Supplementary Note: Sequential mutations in an antibody Fv against a Porphyromonas sorting-domain protein

The most distinctive feature of this site is an exposed phenylalanine on a β-strand, an aromatic ring with lysines close by on the same surface. The target is the T9SS type A sorting domain-containing protein from Porphyromonas, and the sequence used may be one domain of it. The binder is an antibody Fv, with its heavy chain marked H: and its light chain marked L:. Nothing here is measured: the structures and the effects on binding are all computed predictions.

Target sequence: MSSIIATGEEPSEEERDEPKEFNEILGDTQIRLYPNSVESVLTISIGSLEDKGKYAIFNMHGSLVLQGSLNHGDTKVDMSRLPAGNYAMRLFIGKEQSTWKIIKK

Starting design: VH: EVQLVESGGGLVQPGGSLRLSCAASGFTLSSYVMSWVRQAPGKGLEWVASIDESESLIDYADSVKGRFTISADTSKNTAYLQMNSLRAEDTAVYYCARTDKRTNAEVLWGQGTLVTVSS VL: DIQMTQSPSSLSASVGDRVTITCRASQDILLQLAWYQQKPGKAPKLLIYSADDLQSGVPSRFSGSGSGTDFTLTISSLQPEDFATYYCQQDMLFMTTFGQGTKVEIK

The two are predicted to dock like this:
């Protein structure tokens, strides 16, 4: 459970090489985030987007470092220029919002 | 029963320091975003700082960045605002507020504590 | 930062009047807007969140509308207890901002 660190499905301890993803239903919208540990590109996958959506990514100091619009289906977020570390991502869809922890390698 | 109580305001000279406290009762502080909002005499509301203790997120208004520090002590269920290098324009009533994580609205407010920065 | 501009800065109205206050954001804030009422000497009170959702305990004569950059607070039939200053607030990001306020005076 988290507002900045998203509550997702726990990955298998044995599954080192396979992408881990986080899943959540925000309002009526299913959201998938992968990979759980980002080398360059984070994918925000949205099954159905009836309202406008945005994402915002903050560093551990609370500063906004990336933002953009959400797309129906996949939104690709280029994190390649960000230093390795922990980030918080806020997703906004209509009236709903959630916060997720993103680990950049 | 569910309430926020600010304390620590007072008169201080320019360049001085004060520490404000916001004691929460009736709920667990770390489950929410806590914010400080100030209001200068006869003026509107100005957001100052917010803390999400559970996510380790902190942010400040540009006008106070580097001078003010927001923190929380979950064992005391209390949020704090350390104010350093105070200026005359920091004179205001300081409110703490509980911010709902889902809507980001300030649902619960304290009564405010007055900070006066004057020679 | 996102700038919030309210209008009017003040207004006078009679009991029973319909009152409309507007708030404009400098960039698209979706539906992430709240309205507050503040009476003299008191802390602000939340009226509307998420642009048009009425907070529990708030009279139904209050309503909100709008999305994106243009938002409206409406009081359908002004009551004597509605004398107050009203603020909009964007809270899309951690760095929230308030409008400058609208003072409503009862004739």
């Amino acid at each position: 459970m988290s507002s900045i660190i998203a509550t997702g499905e726990e990955p298998s301890e044995e599954e080192r090489d396979e992408p881990k993803e986080f899943n959540e239903i925000l309002g009526d919208t299913q959201i998938r985030l992968y990979p759980n540990s980002v080398e360059s590109v984070l994918t925000i996958s949205i099954g159905s987007l009836e309202d406008k959506g945005k994402y915002a990514i903050f560093n551990m100091h609370g500063s906004l470092v990336l933002q953009g619009s959400l797309n129906h289906g996949d939104t690709k977020v280029d994190m390649s220029r960000l230093p390795a570390g922990n980030y918080a991502m806020r997703l906004f869809i209509g009236k709903e919002q959630s916060t997720w922890k993103i680990i950049k390698k | 029963e569910v309430q926020l109580v600010e304390s620590g305001g007072g008169l201080v000279q320019p360049g001085g320091s004060l520490r404000l406290s916001c004691a929460a009762s009736g709920f667990t502080l770390s489950s929410y975003v806590m914010s400080w909002v100030r209001q200068a005499p006869g003026k509107g509301l100005e957001w100052v700082a917010s803390i999400d203790e559970s996510e380790s997120l902190i942010d400040y208004a540009d006008s106070v960045k580097g001078r003010f520090t927001i923190s929380a002590d979950t064992s005391k269920n209390t949020a704090y605002l350390q104010m350093n290098s105070l200026r005359a324009e920091d004179t205001a009533v300081y409110y703490c507020a509980r911010t709902d994580k889902r809507t980001n609205a300030e649902v619960l407010w304290g009564q405010g504590t007055l900070v006066t920065v004057s020679s | 930062d996102i700038q919030m501009t309210q209008s009017p800065s003040s207004l006078s109205a009679s009991v029973g009047d319909r009152v409309t206050i507007t708030c404009r954001a400098s960039q698209d804030i979706l539906l992430q807007l709240a309205w507050y009422q503040q009476k003299p000497g008191k802390a602000p009170k939340l009226l509307i969140y998420s642009a048009d959702d009425l907070q529990s305990g708030v009279p139904s004569r209050f309503s909100g509308s709008g999305s994106g950059t243009d938002f409206t607070l409406t009081i359908s039939s002004l009551q004597p207890e509605d004398f107050a200053t009203y603020y909009c607030q964007q809270d899309m990001l951690f760095m929230t901002t308030f409008g400058q306020g609208t003072k409503v005076e009862i004739k």

Numbering runs sequentially along each chain as shown, not by an antibody scheme. The phenylalanine is target Phe92, and the nearby lysines include Lys54 and Lys95. In the starting model, the light chain covers this area with L:Leu30, L:Gln32 and L:Met92, while L:Asp52 and L:Asp53 form salt bridges with Lys95. The heavy chain reaches the target's first residues and the strand around Gln97. Each mutant below is compared with the best design so far, and a mutation is carried forward only when the mutant is predicted to bind better.

1. Consider L:Met92 to Tyr, in CDR-L3. Relative to the best design so far, the predicted affinity for the target is neither raised nor lowered, so Met92 stays. Met92 packs against target Lys54 and Phe92. Tyr92 keeps Phe92, loses Lys54 and gains a hydrogen bond to Gln67. The new polar contact may simply offset the lost packing.

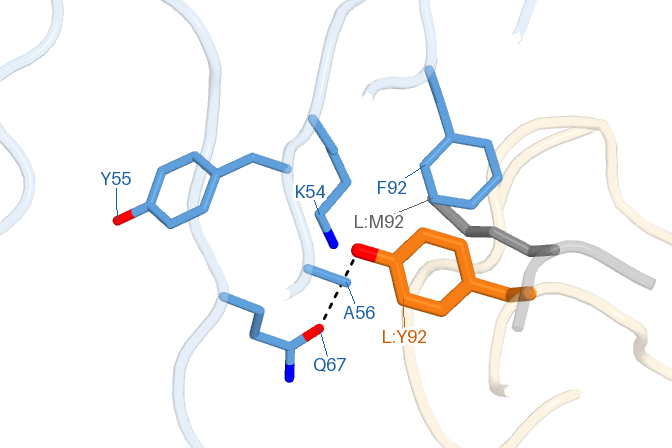
L:Met92 to Tyr, with the old side chain in gray, the new one in orange and target residues including Lys54, Gln67 and Phe92 in blue. Each close-up shows one of several predicted models, with close polar atoms joined by dashes; only those that persist from model to model count as bonds in the text.

2. The L:Leu93 to Val mutant, also in CDR-L3, is predicted to bind about as strongly as the best design so far, which is kept. Leu93 rests on target Phe58, and so does Val93. Both side chains are nonpolar, which likely explains why the exchange matters little. Elsewhere, H:Glu55 loses its contacts with Ile4.

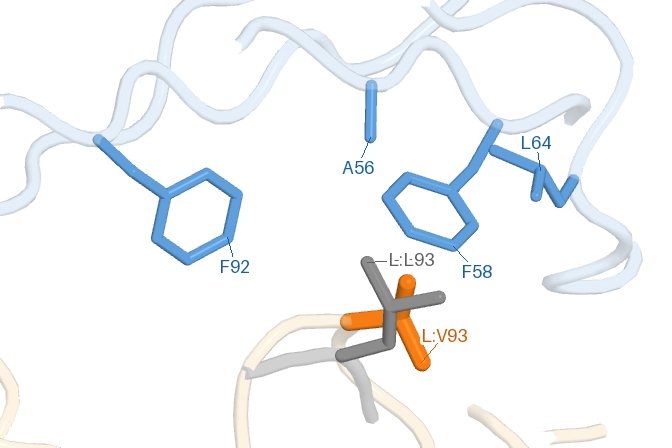
L:Leu93 to Val, shown with target Phe58, Leu64 and Phe92.

3. L:Met92 to Phe on the target: a probable improvement. This mutant becomes the best design so far, and Phe92 is carried forward. The old methionine touches target Lys54 and Phe92; the new phenylalanine covers both and adds Ala56. A nonpolar aromatic ring seems well suited to this largely hydrophobic patch. The binder also shifts on the target, and the salt bridge from H:Arg102 to Glu96 is lost, so the predicted gain comes despite a cost elsewhere.

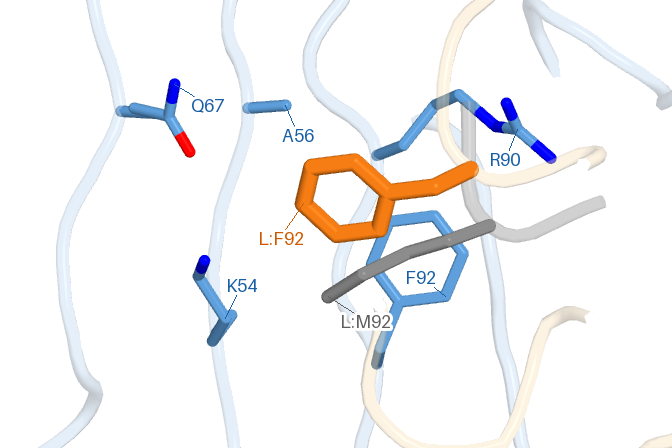
L:Met92 to Phe, shown with target Lys54, Ala56 and Phe92.

4. The H:Glu106 to Met mutant, in CDR-H3, shows reduced predicted binding to the target, and Glu106 is retained. Neither side chain makes a steady contact with the target. The one recorded change is a new hydrogen bond from H:Asn104 to target Arg90, which would not be expected to hurt. The contacts therefore leave this result unexplained.

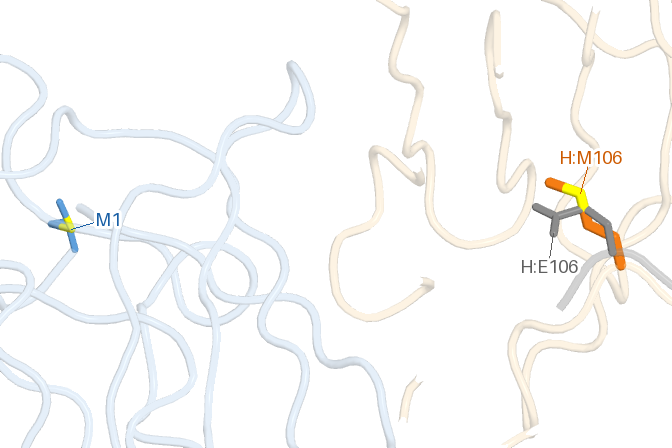
H:Glu106 to Met, shown with target Met1.

5. Consider L:Asp53 to Arg, in CDR-L2. Relative to the best design so far, the predicted affinity is lowered by a large margin, and the mutation is dropped. Asp53 packs against target Lys95 and forms a salt bridge with it. The arginine cannot be placed reliably in the model. The likely problem is charge: the mutation sets a positive side chain near a positive lysine.

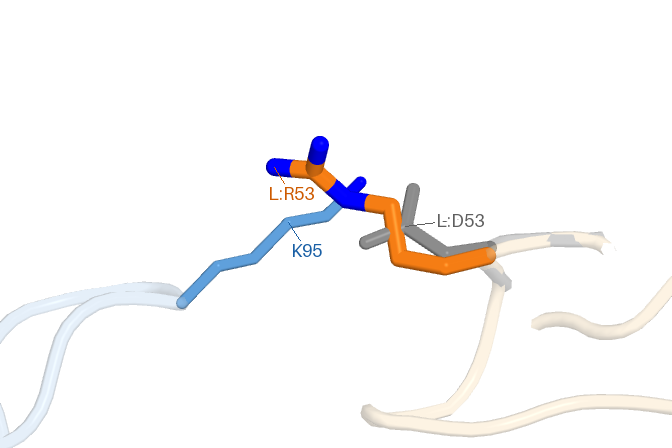
L:Asp53 to Arg, laid onto the earlier design's pose, with target Lys95.

6. The H:Asn104 to Met mutant, in CDR-H3, is predicted to bind less strongly, so Asn104 stays. Asn104 both packs against target Gln97 and hydrogen-bonds to it. Met104 keeps only the packing, since its side chain is a poor partner for a polar amide, and this may account for the loss. The binder also shifts: H:Arg102 regains its salt bridge with Glu96, while L:Phe94 loses contact with Phe58.

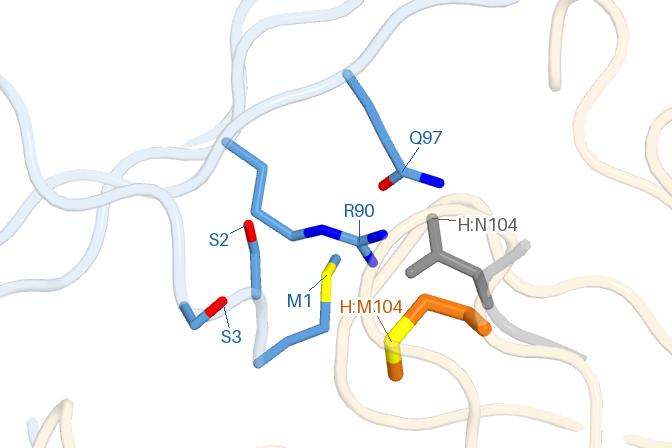
H:Asn104 to Met, shown with target Ser3, Arg90 and Gln97.

7. H:Glu55 to Val, in CDR-H2, together with L:Leu93 to Glu, in CDR-L3, on the target: a probable wash, and neither is carried forward. Glu55 only grazes target Met60, whereas Val55 packs against Ala88, Thr99, Trp100 and Lys101. Glu93 keeps Leu93's contact with Phe58 and adds a backbone hydrogen bond to Arg90, but gives up Leu64. The extra contacts bring no predicted gain, and the pair cannot show whether one mutation masks the other.

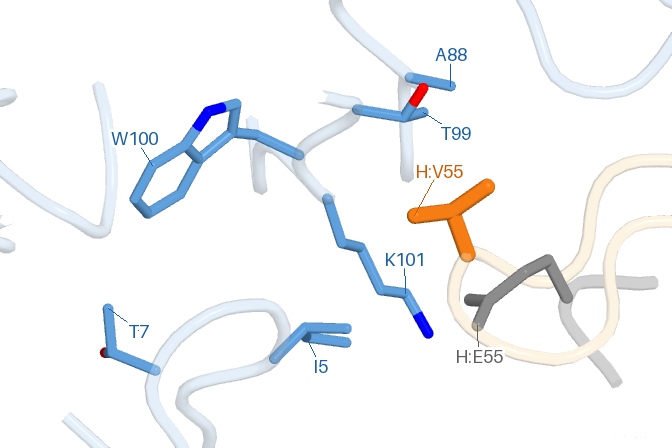
H:Glu55 to Val, shown with target Ala88, Thr99, Trp100 and Lys101.

8. The mutant combining H:Val33 to Leu, in CDR-H1, with H:Leu57 to Met, in CDR-H2, shows greatly reduced predicted binding to the target. Both original residues stay. Val33 has no steady target contact, while Leu57 packs against target Met60. In the mutant, neither new side chain has a reliable position, so the model gives no contact-based reason and no way to divide the loss between them.

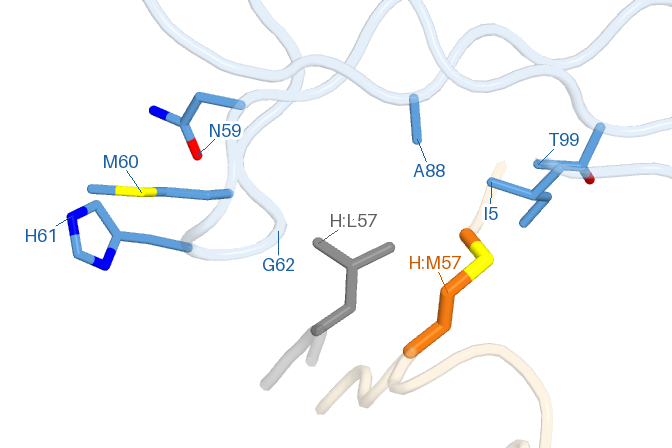
H:Leu57 to Met, shown with target Met60, Ala88 and Thr99.

9. Consider L:Leu93 to Ala, in CDR-L3. Relative to the best design so far, the predicted affinity is raised, and Ala93 is carried forward. Leu93 packs against target Phe58 and Leu64; Ala93 keeps Phe58 and releases Leu64. The result improves with less contact, so a smaller side chain may simply fit more comfortably here.

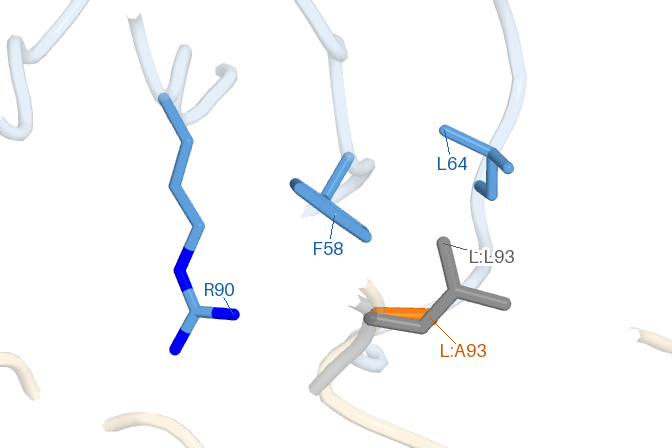
L:Leu93 to Ala, shown with target Phe58, Leu64 and Arg90.

10. The L:Phe94 to Met mutant, in CDR-L3, is predicted to bind more strongly and becomes the best design so far, carrying Met94 forward. Phe94 packs against target Phe58 and Arg90. Met94 holds both and adds Thr99, perhaps because its flexible, nonpolar chain adapts to a mixed surface. The binder shifts as well, and CDR-L1 loses some contacts, including a hydrogen bond from L:Gln27 to Gln67.

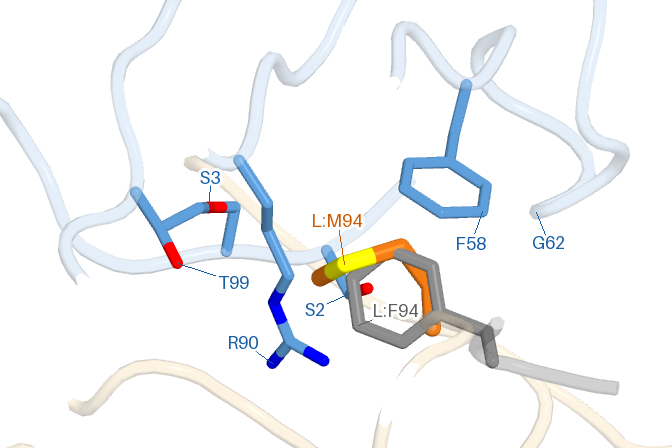
L:Phe94 to Met, shown with target Phe58, Arg90 and Thr99.

11. L:Leu30 to Pro, in CDR-L1, together with L:Phe92 to Leu, in CDR-L3, on the target: a probable impairment, and a large one. Both mutations are dropped. Pro30 still packs against target Lys54 and Phe92. Leu92 touches Phe58 and Phe92, but the backbone hydrogen bond that residue 92 made to Arg90 is gone, and L:Met94 no longer packs on Arg90. Losing the aromatic ring may contribute, though the two mutations are not separated.

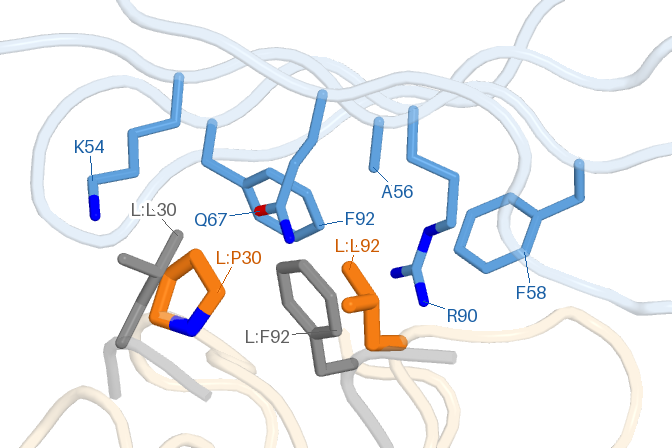
L:Leu30 to Pro and L:Phe92 to Leu, shown with target Lys54, Phe58, Arg90 and Phe92.

12. The H:Val33 to Arg mutant, in CDR-H1, shows unchanged predicted binding to the target, and Val33 remains. Neither residue makes a steady contact with the target, which fits a neutral result. Small changes appear elsewhere: H:Asn104 packs against target Gln97, while L:Ala93 loses its backbone hydrogen bond to Arg90.

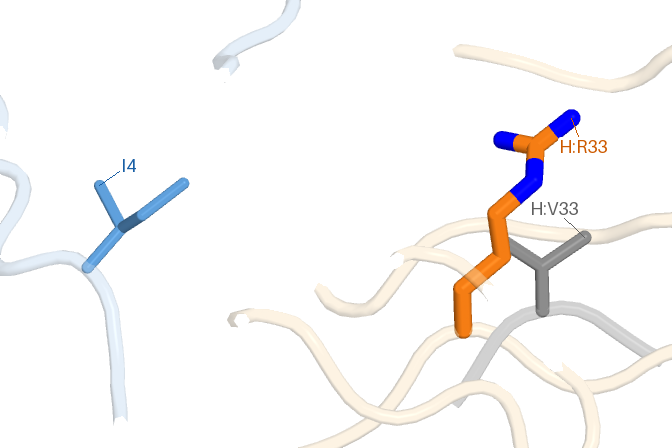
H:Val33 to Arg, shown with target Ile4.

13. Consider H:Leu57 to His, in CDR-H2, with H:Lys101 to Phe, in CDR-H3. Relative to the best design so far, the predicted affinity is lowered by a large margin, and neither mutation is kept. Leu57 has no steady contact in this model, and His57 only brushes target Ala88. Residue 101 changes more: the backbone of Lys101 hydrogen-bonds to Gln97, while Phe101 merely grazes Ser2. That lost bond may matter, as may the loss of the one from H:Lys65 to the backbone of His61, but the pair leaves the cause open.

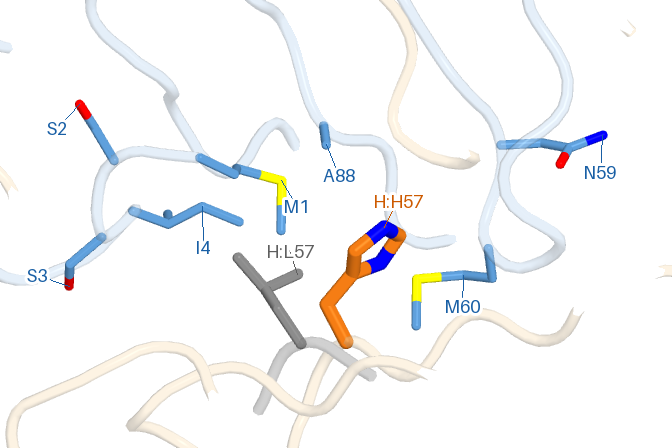
H:Leu57 to His, shown with target Ile4, Met60 and Ala88.

14. The mutant combining H:Ser56 to Asp, in CDR-H2, with L:Asp91 to Asn, in CDR-L3, is predicted to bind more strongly. It becomes the best design so far, and both mutations are carried forward. Ser56 scarcely reaches target Lys101, whereas Asp56 forms a salt bridge with it, a natural match of opposite charges. Asn91 keeps the backbone hydrogen bond that Asp91 makes to Arg90. H:Glu55 also gains packing on Trp100. The salt bridge is a plausible source of the gain, but Asn91 was not tested alone.

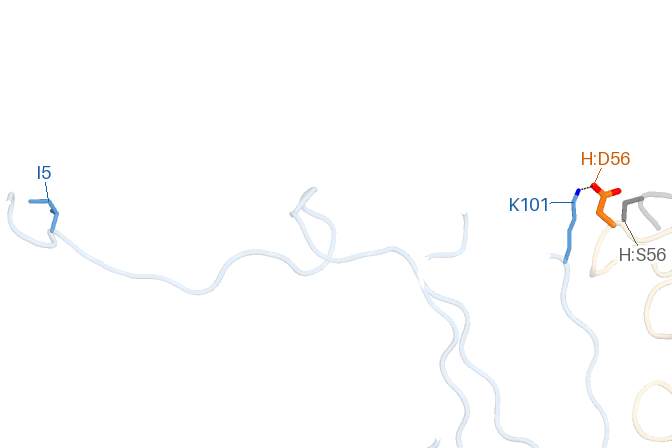
H:Ser56 to Asp, shown with target Ile5 and Lys101.

15. L:Asp53 to Gly, in CDR-L2, on the target: a probable wash, so Asp53 stays. Glycine gives up both the packing and the salt bridge with target Lys95. In return, L:Ser50 gains a hydrogen bond to the backbone of Lys95, and the salt bridge from L:Asp52 is not lost. These may cushion the change.

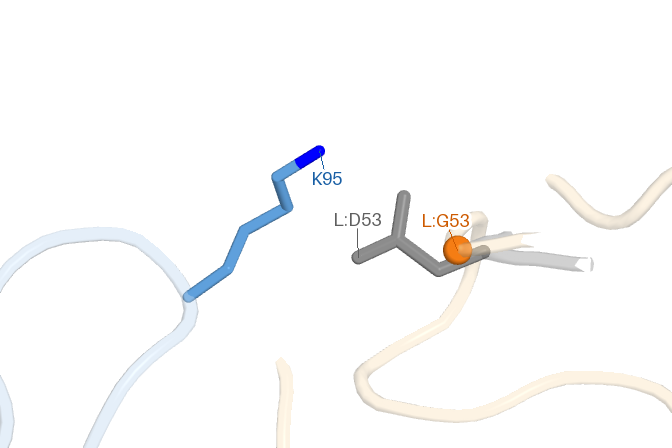
L:Asp53 to Gly, shown with target Lys95.

16. The L:Gln32 to Asp mutant, in CDR-L1, shows greatly reduced predicted binding to the target, and Gln32 is retained. Asp32 still packs against target Phe92 and even gains a hydrogen bond to Gln97. However, the binder shifts, and the heavy chain loses H:Glu55 on Trp100, H:Leu57 on Ala88 and H:Lys65 on the backbone of His61. A negative charge beside a nonpolar ring is a possible cause.

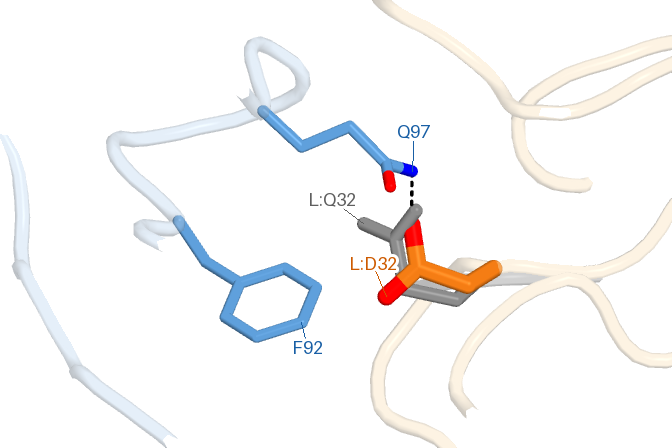
L:Gln32 to Asp, shown with target Phe92 and Gln97.

17. Consider H:Leu57 to Ala, in CDR-H2, with L:Asp52 to Glu, in CDR-L2. Relative to the best design so far, the predicted affinity is lowered by a large margin, and both mutations are dropped. Leu57 now packs against target Ala88 and Lys101; Ala57 makes no steady contact. Glu52 keeps the salt bridge with Lys95 and adds packing. The contacts thus point toward the shortened residue 57, without proving it. The salt bridge from H:Asp56 to Lys101 also disappears.

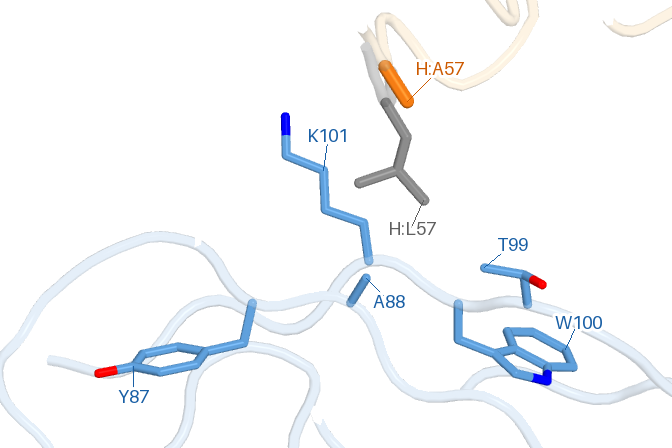
H:Leu57 to Ala, shown with target Ala88, Trp100 and Lys101.

18. The mutant combining H:Leu57 to Glu, in CDR-H2, with L:Asn91 to His, in CDR-L3, is predicted to bind far less strongly, and neither mutation is kept. Glu57 trades Leu57's packing on target Ala88 and Lys101 for light touches on Ser3, Ile5 and Thr99. His91 keeps the backbone hydrogen bond to Arg90. The binder shifts, and H:Asp56 loses its salt bridge with Lys101. A charged side chain is probably a poor substitute for a nonpolar one at residue 57, though His91 could also contribute.

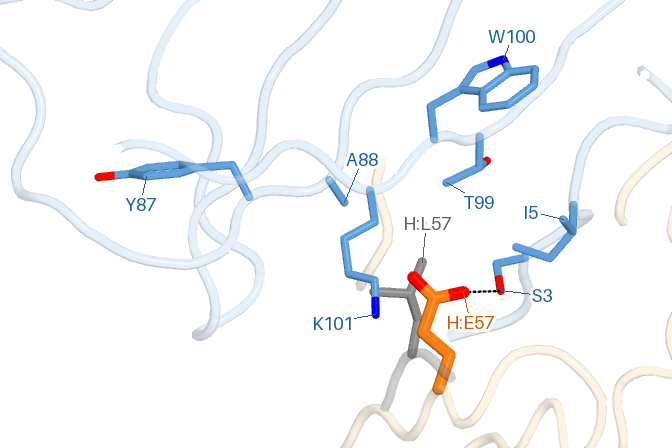
H:Leu57 to Glu, shown with target Ala88, Thr99, Trp100 and Lys101.

The best design overall is therefore the mutant from paragraph 14. It carries H:Ser56 to Asp, L:Asp91 to Asn, L:Met92 to Phe, L:Leu93 to Ala and L:Phe94 to Met, and its predicted binding is far better than that of the starting design.

Final design: VH: EVQLVESGGGLVQPGGSLRLSCAASGFTLSSYVMSWVRQAPGKGLEWVASIDESEDLIDYADSVKGRFTISADTSKNTAYLQMNSLRAEDTAVYYCARTDKRTNAEVLWGQGTLVTVSS VL: DIQMTQSPSSLSASVGDRVTITCRASQDILLQLAWYQQKPGKAPKLLIYSADDLQSGVPSRFSGSGSGTDFTLTISSLQPEDFATYYCQQNFAMMTTFGQGTKVEIK

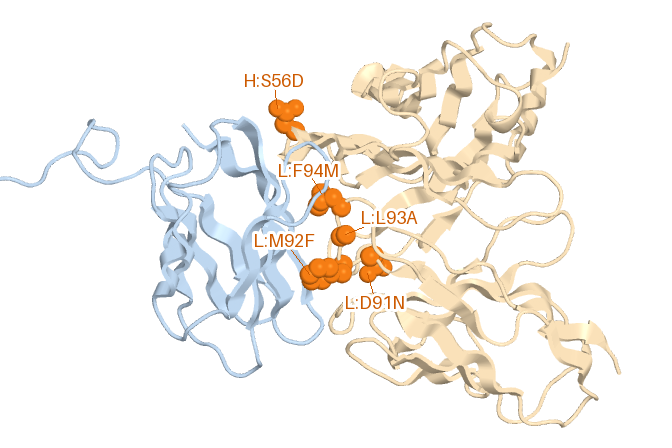
The whole final complex, with the target in pale blue, the binder in pale orange and the side chains that differ from the start as orange spheres.

Taken together, the predictions favor a binder that treats this target as a nonpolar strand surface edged with lysines. CDR-L3 carries much of the interface. Residue L:92 favors phenylalanine over target Ala56, Phe58 and Phe92; tyrosine only matched the original methionine, and leucine failed in a pair. Residue L:93 favors the small alanine against Phe58, and L:94 a flexible, nonpolar methionine across Phe58, Ala88, Arg90 and Thr99.

The lysines call for acidic partners. H:Asp56 is well placed for Lys101, although its benefit is not separated from that of L:Asn91. L:Asp52 and L:Asp53 both face Lys95. Glycine is tolerated at L:53, so that salt bridge looks dispensable, but arginine there is strongly disfavored. Negative charge does not help everywhere: L:32 is better left as glutamine beside Phe92.

On the heavy chain, the predictions favor keeping leucine at H:57, where Met, His, Ala and Glu all accompany large losses, though always alongside a second mutation. They also favor asparagine at H:104, which can hydrogen-bond to Gln97, and glutamate at H:106, for reasons the contacts do not reveal. H:33 accepts arginine without penalty but offers no clear gain. What to avoid, then, is positive charge facing Lys95, acid beside Phe92, and the loss of polar contacts to Gln97.